# Editing a minibinder against a bacterial YbjN domain-containing protein

The binder covered a face of a bacterial YbjN domain-containing protein built mostly from β-strands and their connecting loops. This surface mixed threonines, methionines and aromatic residues with arginines and acidic side chains.

Target sequence: MLKPLLMSAVLLAATGTLSAAEIVDAKDPEKIRQLAQGYGSATLTTDSVGDPMIRGRIDGTGYTIMFYGCSQNLNCKNIQFTSAWQTNGQYTLEDMNQWNRVARFGKAYLDDEGDPVLEMNVNLDFGVTGRNLDDTLDWWRVALLKFRSEVLTK

Starting binder, 65 residues with three helices: QKQKLQKINLKLQKIFANFDDTDDPEKRIEIILEAADYVIDNIDDDDPEYILSLFLFYVKFFLSS

All structures and outcomes here were predicted by computation, and none was tested in an experiment. Each candidate was made from the best binder so far, called the parent sequence, and compared with it. Edited residues always belong to the binder.

## p.Lys14His

Lys14, in helix 1, lay against target Ala84, Trp85 and Gln86 and formed salt bridges with target Asp111, Glu113 and Asp115. With histidine there, the predicted grip loosened. The candidate could not be placed reliably, but a shorter, mostly neutral side chain would probably serve that acidic cluster poorly.

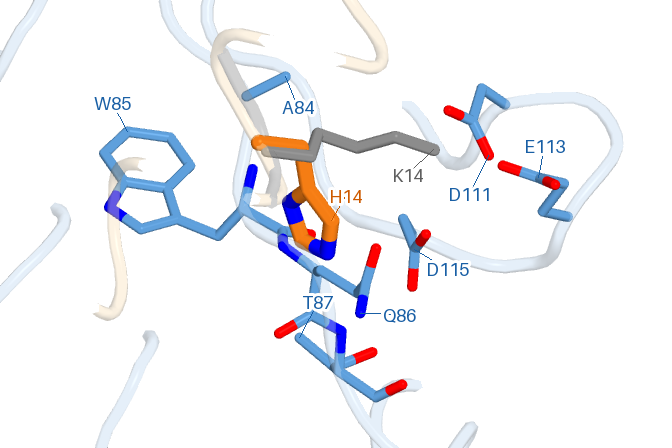
The p.Lys14His variant is laid onto the parent's pose near target Asp111, Glu113 and Asp115, with the old side chain gray, the new one orange and target residues blue. Throughout, dashed lines are the polar contacts of just the one model drawn; only those that persist from model to model count as bonds in the text.

## p.Tyr50Asp, p.Ser53Glu and p.Ser65Asn

In helix 3, Tyr50 rested on target Asp47 and Ser48, while Ser53 had no lasting contact. The terminal Ser65 hydrogen-bonded to target Arg57. This candidate showed poorer predicted binding. Its pose was uncertain; repulsion between binder Asp50 and target Asp47 was plausible, but no edit was isolated.

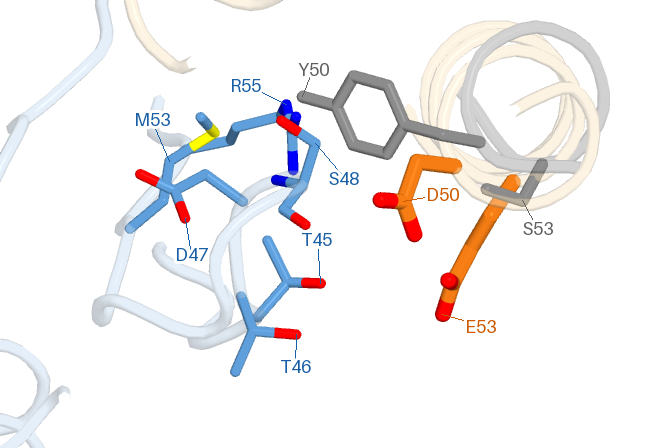
Edits p.Tyr50Asp and p.Ser53Glu appear with target Asp47, Ser48 and Arg55.

## p.Ser53Glu

Ser53, which had no regular target partner, was next changed alone. The prediction flagged this as possibly neutral for affinity. No dependable pose emerged, though the position seemed to tolerate a negative charge. The parent sequence was kept.

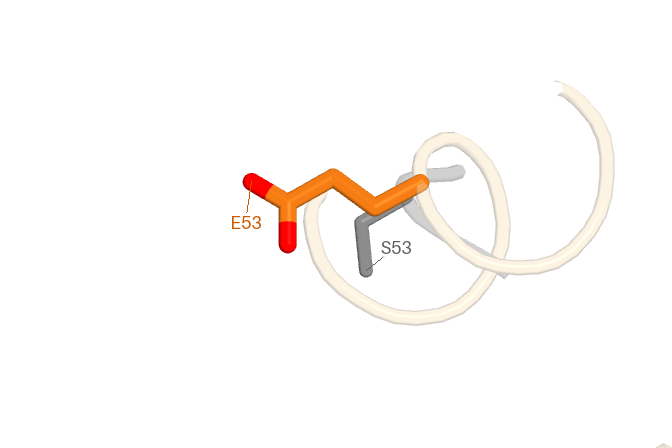
Edit p.Ser53Glu is shown with no target residue close enough to draw.

## p.Phe62Leu

Phe62, late in helix 3, leaned on target Arg57. With leucine, modelled engagement stayed about the same, and the edit was not kept. The new contacts were unresolved, but the aromatic ring appeared dispensable.

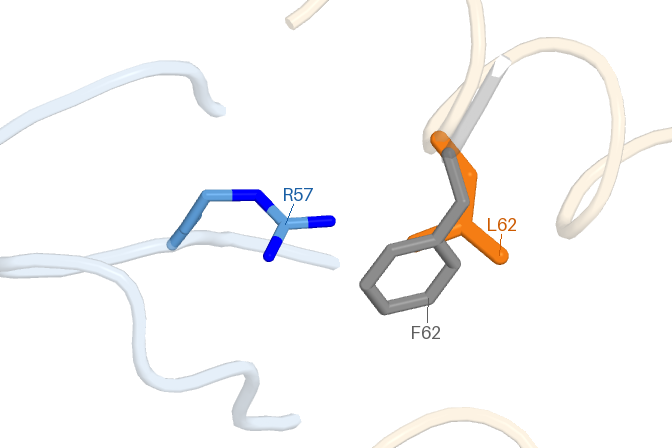
Edit p.Phe62Leu is shown beside target Arg57.

## p.Gln6Asp, p.Ser53Glu and p.Tyr58Phe

Gln6, in the opening loop, touched target Met66. In helix 3, Ser53 had no stable partner and Tyr58 lay against target Arg55. Predicted recognition of the target was better, and this candidate became the parent sequence.

Asp6 only grazed target Ser48, Glu53 stayed free, and Phe58 still rested on target Arg55. Elsewhere, binder Asp20, Tyr50 and Phe57 gained contacts with target Gly60, the Ser48 backbone and Thr45, respectively, while binder Lys2 and Asn9 lost some. Since p.Ser53Glu alone had changed little, the other edits or the combination probably mattered.

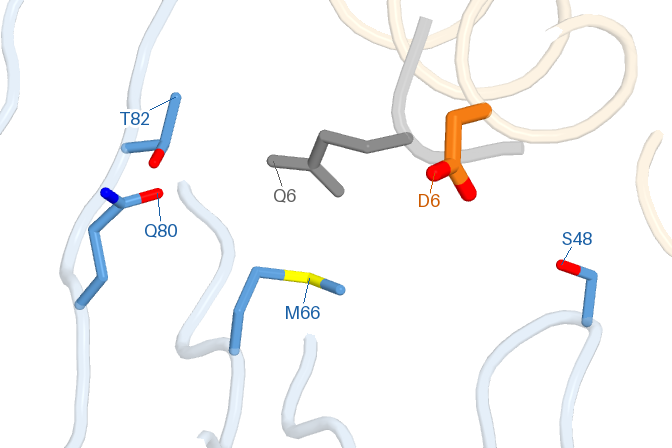
Edit p.Gln6Asp is shown near target Ser48 and Met66.

## p.Glu34Lys, p.Tyr50Asp and p.Phe58His

Glu34, in helix 2, hydrogen-bonded to target Gln86, Tyr50 bonded to the backbone of target Ser48, and Phe58 touched target Arg55. The computed grip weakened. No trustworthy pose was available, and any of the edits could have disrupted a useful contact.

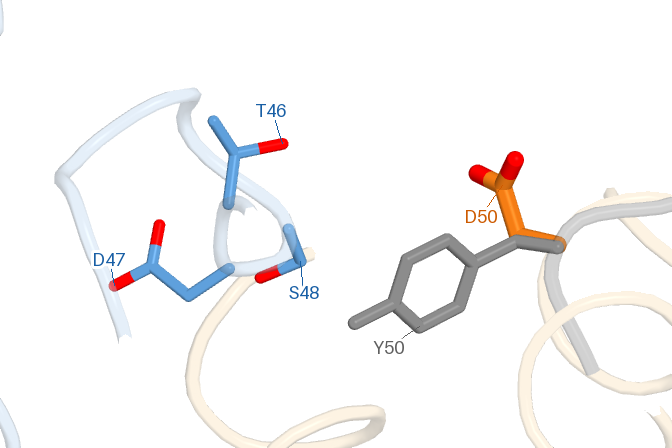
Edit p.Tyr50Asp appears with target Thr46, Asp47 and Ser48.

## p.Phe58Leu

Leucine replaced the helix 3 ring that rested on target Arg55. The candidate showed poorer binding in the model. Leu58 held no steady contact, the binder shifted, and its Phe57 left target Thr43. A flat ring probably suited the arginine better than a branched side chain did.

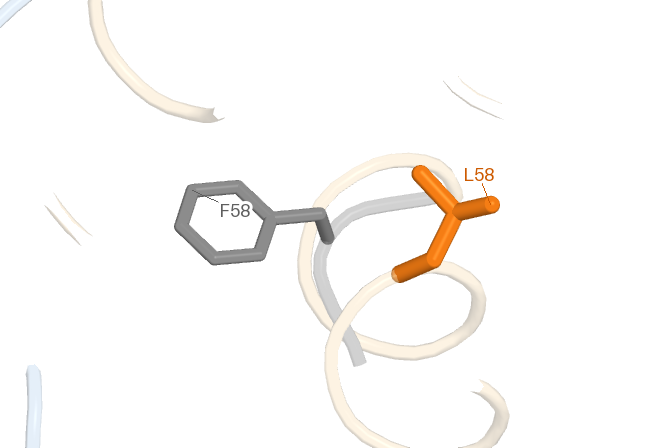
Edit p.Phe58Leu is shown with the old binder laid onto the new pose and no target residue near enough to draw.

## p.Lys14His on the updated parent

In this parent, Lys14 still bridged target Asp111, Glu113 and Asp115, and shared a backbone hydrogen bond with target Gln86. Histidine was flagged for a large predicted loss of affinity. Its placement was again uncertain, but the repeated result suggested that lysine's reach and charge mattered.

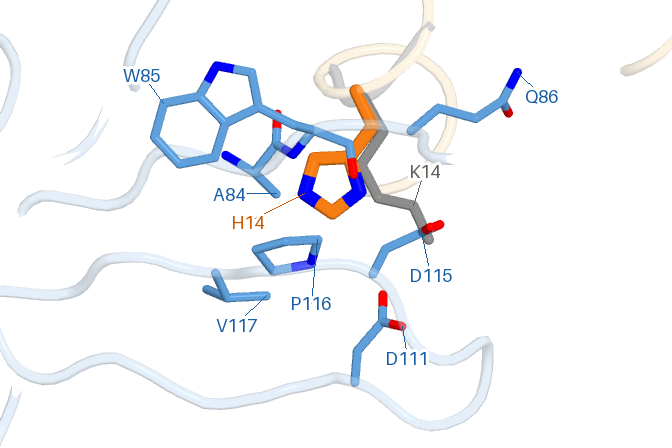
The p.Lys14His variant is laid onto the parent's pose near target Trp85, Gln86, Asp111 and Asp115.

## p.Asn9Tyr, p.Lys11Leu and p.Phe61Asp

In helix 1, Asn9 hydrogen-bonded to target Arg55, and Lys11 engaged target Gln86 and Glu113. Phe61, in helix 3, covered target Thr43, Arg55, Gly56 and Arg57. Predicted engagement waned.

Tyr9 met target Met53 and Thr64, Leu11 lost touch, and Asp61 formed salt bridges with both target arginines. The new charge pairs apparently could not offset losing the ring, the lysine or both.

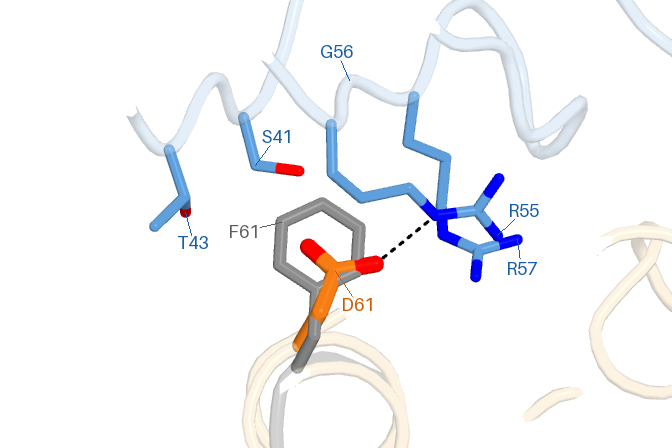
Edit p.Phe61Asp is shown with target Thr43, Arg55 and Arg57.

## p.Tyr50Asn

Tyr50 sat against target Ser48 and hydrogen-bonded to its backbone. With asparagine, modelled recognition was poorer. Asn50 made no lasting contact, and binder Lys7 lost its salt bridge to target Asp112. Asparagine can form hydrogen bonds, but probably lacked the size to reach this loop.

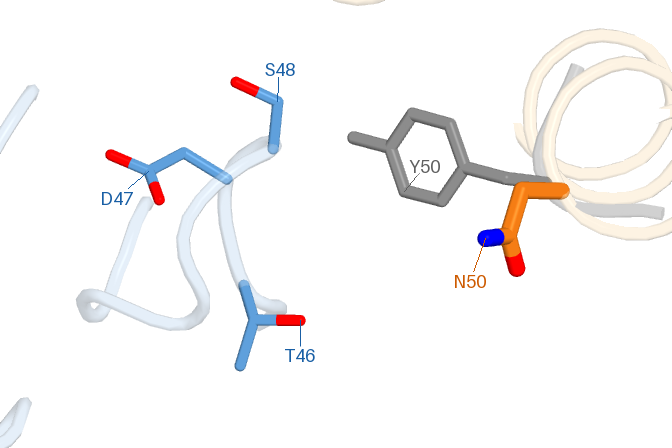
Edit p.Tyr50Asn appears beside target Thr46, Asp47 and Ser48.

## p.Ala17Asp, p.Phe57Ile and p.Phe61Tyr

Ala17, in helix 1, touched target Trp85. In helix 3, Phe57 covered target Thr43, Thr45 and Arg55, and Phe61 spanned target Thr43 and Arg55 through Arg57. The predicted grip neither tightened nor loosened appreciably, so the parent sequence stayed.

In a shifted pose, Asp17 paired with target Arg55, Ile57 moved to target Ser48, and Tyr61 held target Arg55. The new contacts may have balanced those lost.

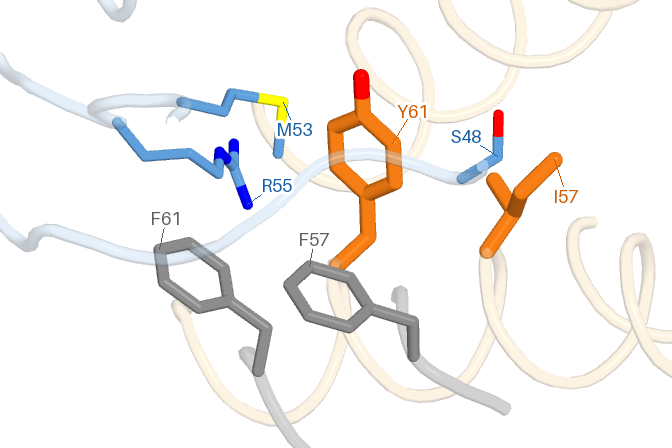
Edits p.Phe61Tyr and p.Phe57Ile appear near target Ser48, Met53 and Arg55, with the old binder laid onto the new pose.

## p.Gln13Met

Gln13, in helix 1, hydrogen-bonded to target Thr64 and the backbone of target Thr82. The methionine candidate showed better predicted binding and became the parent sequence.

Met13 settled against target Thr64, and binder Lys4 picked up target Asp47 and Ser48 as neighbouring binder residues lost contacts. Polar groups must shed water to bond at an interface, so a flexible nonpolar chain may have been a cheaper way to cover the threonine.

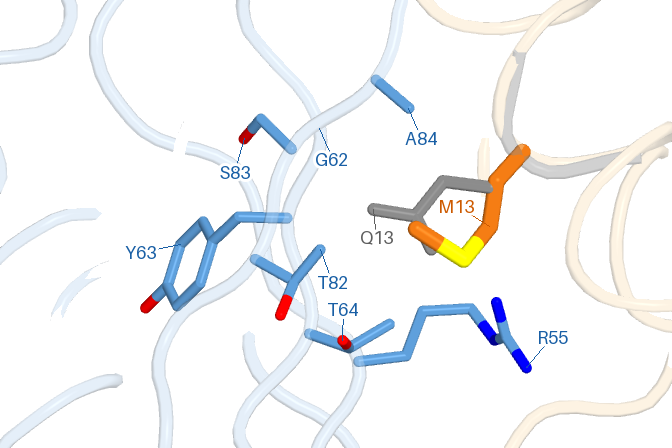
Edit p.Gln13Met is shown with target Thr64 and Thr82.

## p.Met13Gln, p.Asp20Ile and p.Phe57Gln

Met13 touched target Thr64, the loop residue Asp20 paired with target Arg57, and Phe57 lay on target Thr43 and Arg55. The model flagged a large loss of affinity.

Gln13 regained its hydrogen bonds, Ile20 touched target Gly60 and Thr61, and Gln57 bonded to target Thr45. Reversing the methionine edit probably contributed, and losing the salt bridge or the ring may have added to the cost.

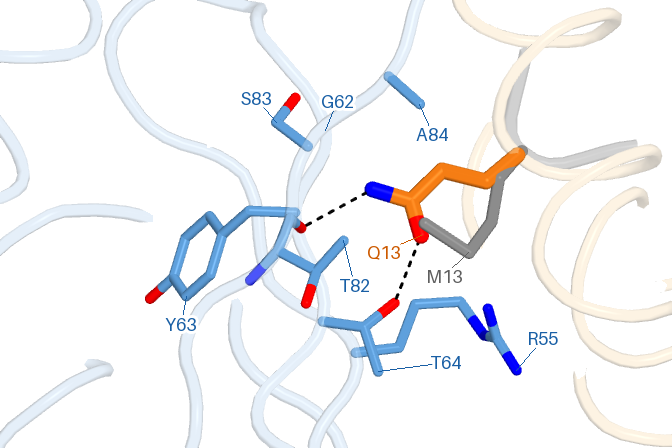
Edit p.Met13Gln is shown with target Thr64 and Thr82.

## p.Tyr50Asp

In the current parent, Tyr50 only brushed target Ser48. With aspartate alone, computed engagement fell sharply. Asp50 found no stable partner, and binder Lys4 lost target Asp47 and Ser48. Lost bulk would fit the asparagine result too, and repulsion from target Asp47 may have made matters worse.

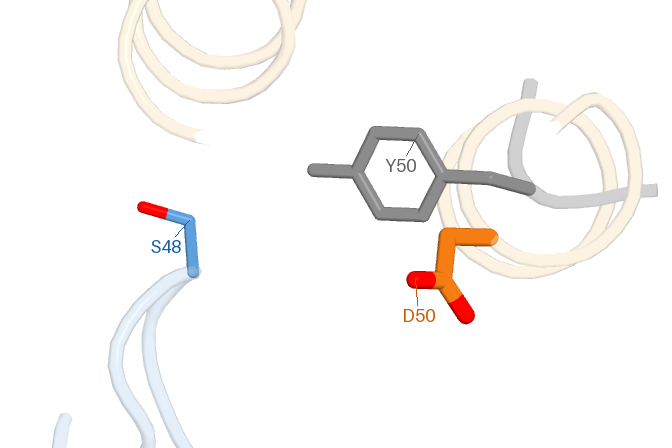
Edit p.Tyr50Asp appears beside target Ser48.

## p.Ser65Asn

The terminal Ser65 made only glancing contact with target Arg57. With asparagine, predicted recognition was essentially intact, and the parent sequence was retained. Asn65 rested on that arginine, but contact from a presumably mobile chain end may have been worth little.

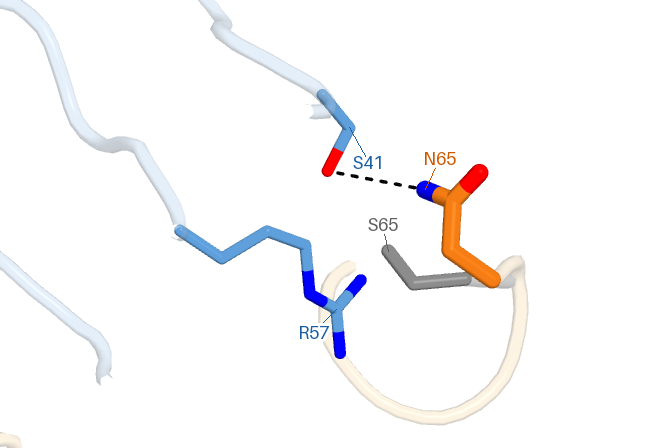
Edit p.Ser65Asn is shown near target Ser41 and Arg57.

## p.Leu54Phe

Leu54, in helix 3, scarcely reached target Arg55. With phenylalanine, the predicted grip loosened greatly. No reliable pose was available to explain this, though the larger ring might have crowded the interface or the binder's own helices.

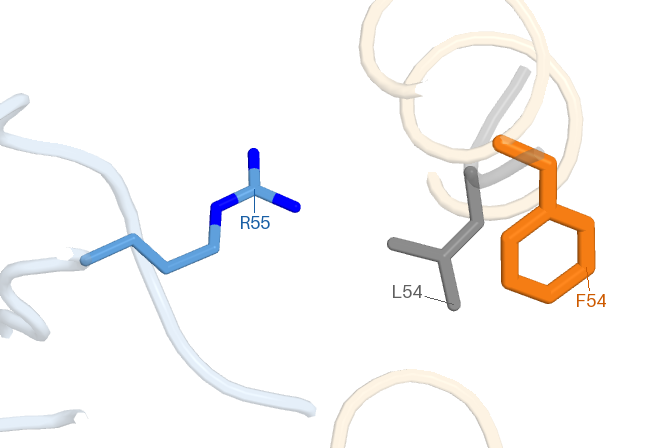
Edit p.Leu54Phe is shown beside target Arg55.

## p.Ile31Ala

Ile31, in helix 2, had no persistent contact with the target. The alanine candidate showed better computed binding and became the parent sequence.

Ala31 also stayed off the target. Binder Leu10, Asp20 and Tyr50 gained contacts with target Asp111, the Gly62 backbone and Asp47, respectively, while binder Lys4 lost some. No direct contact explained the gain; the smaller side chain may have let the helices settle differently.

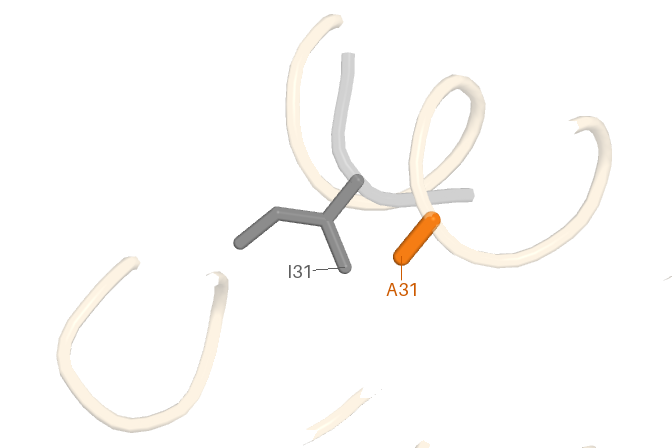
Edit p.Ile31Ala is shown with no target residue within drawing range.

## p.Asp20Glu, p.Glu34Lys and p.Tyr50Asp

Asp20 paired with target Arg57 and fitted against target Gly60 through Gly62. Glu34 bonded to target Gln86, and Tyr50 covered target Asp47 and Ser48. The prediction flagged a steep drop in affinity.

Glu20 kept only the salt bridge, while Lys34 and Asp50 had no steady partners. The tyrosine edit had been costly alone and probably contributed, leaving the share of the others unknown.

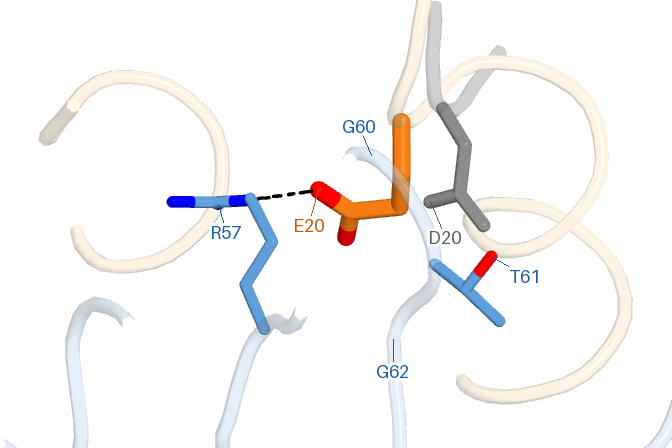
Edit p.Asp20Glu appears with target Arg57, Gly60, Thr61 and Gly62.

## The final design and what this target wants

The best design carried p.Gln6Asp, p.Gln13Met, p.Ile31Ala, p.Ser53Glu and p.Tyr58Phe. Its predicted binding was far better than that of the start, and its interface was modelled with confidence.

Final sequence: QKQKLDKINLKLMKIFANFDDTDDPEKRIEAILEAADYVIDNIDDDDPEYILELFLFFVKFFLSS

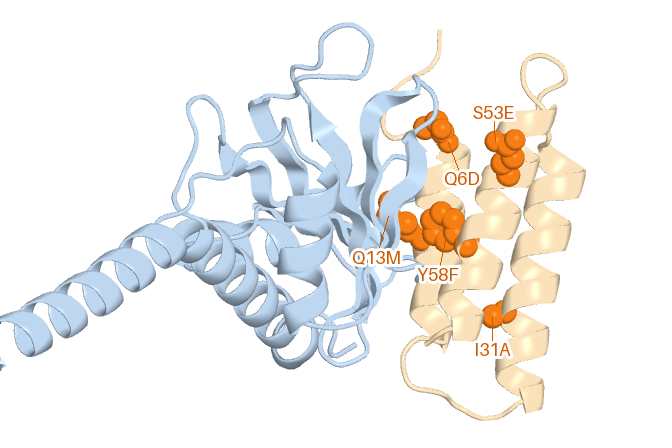
The final complex shows the target in pale blue and the binder in pale orange, with side chains that differ from the start as orange spheres.

On binder helix 1, the predictions favored lysine at position 14, facing target Asp111, Glu113 and Asp115, and nonpolar methionine over glutamine at 13, against target Thr64. On helix 3, they favored tyrosine at 50 beside target Asp47 and Ser48, and an aromatic ring at 58 against target Arg55. Away from the interface, alanine was preferred to isoleucine at 31.

Binder Phe57 and Phe61 covered the strand surface around target Thr43 and Arg55, and binder Asp20 paired with target Arg57. These looked worth keeping, although they were changed only in combinations, one of which was tolerated.

The predictions argued against histidine at binder position 14, aspartate or asparagine at 50, phenylalanine at 54 and leucine at 58. Positions 53, 62 and 65 accepted the single edits tried with little predicted change.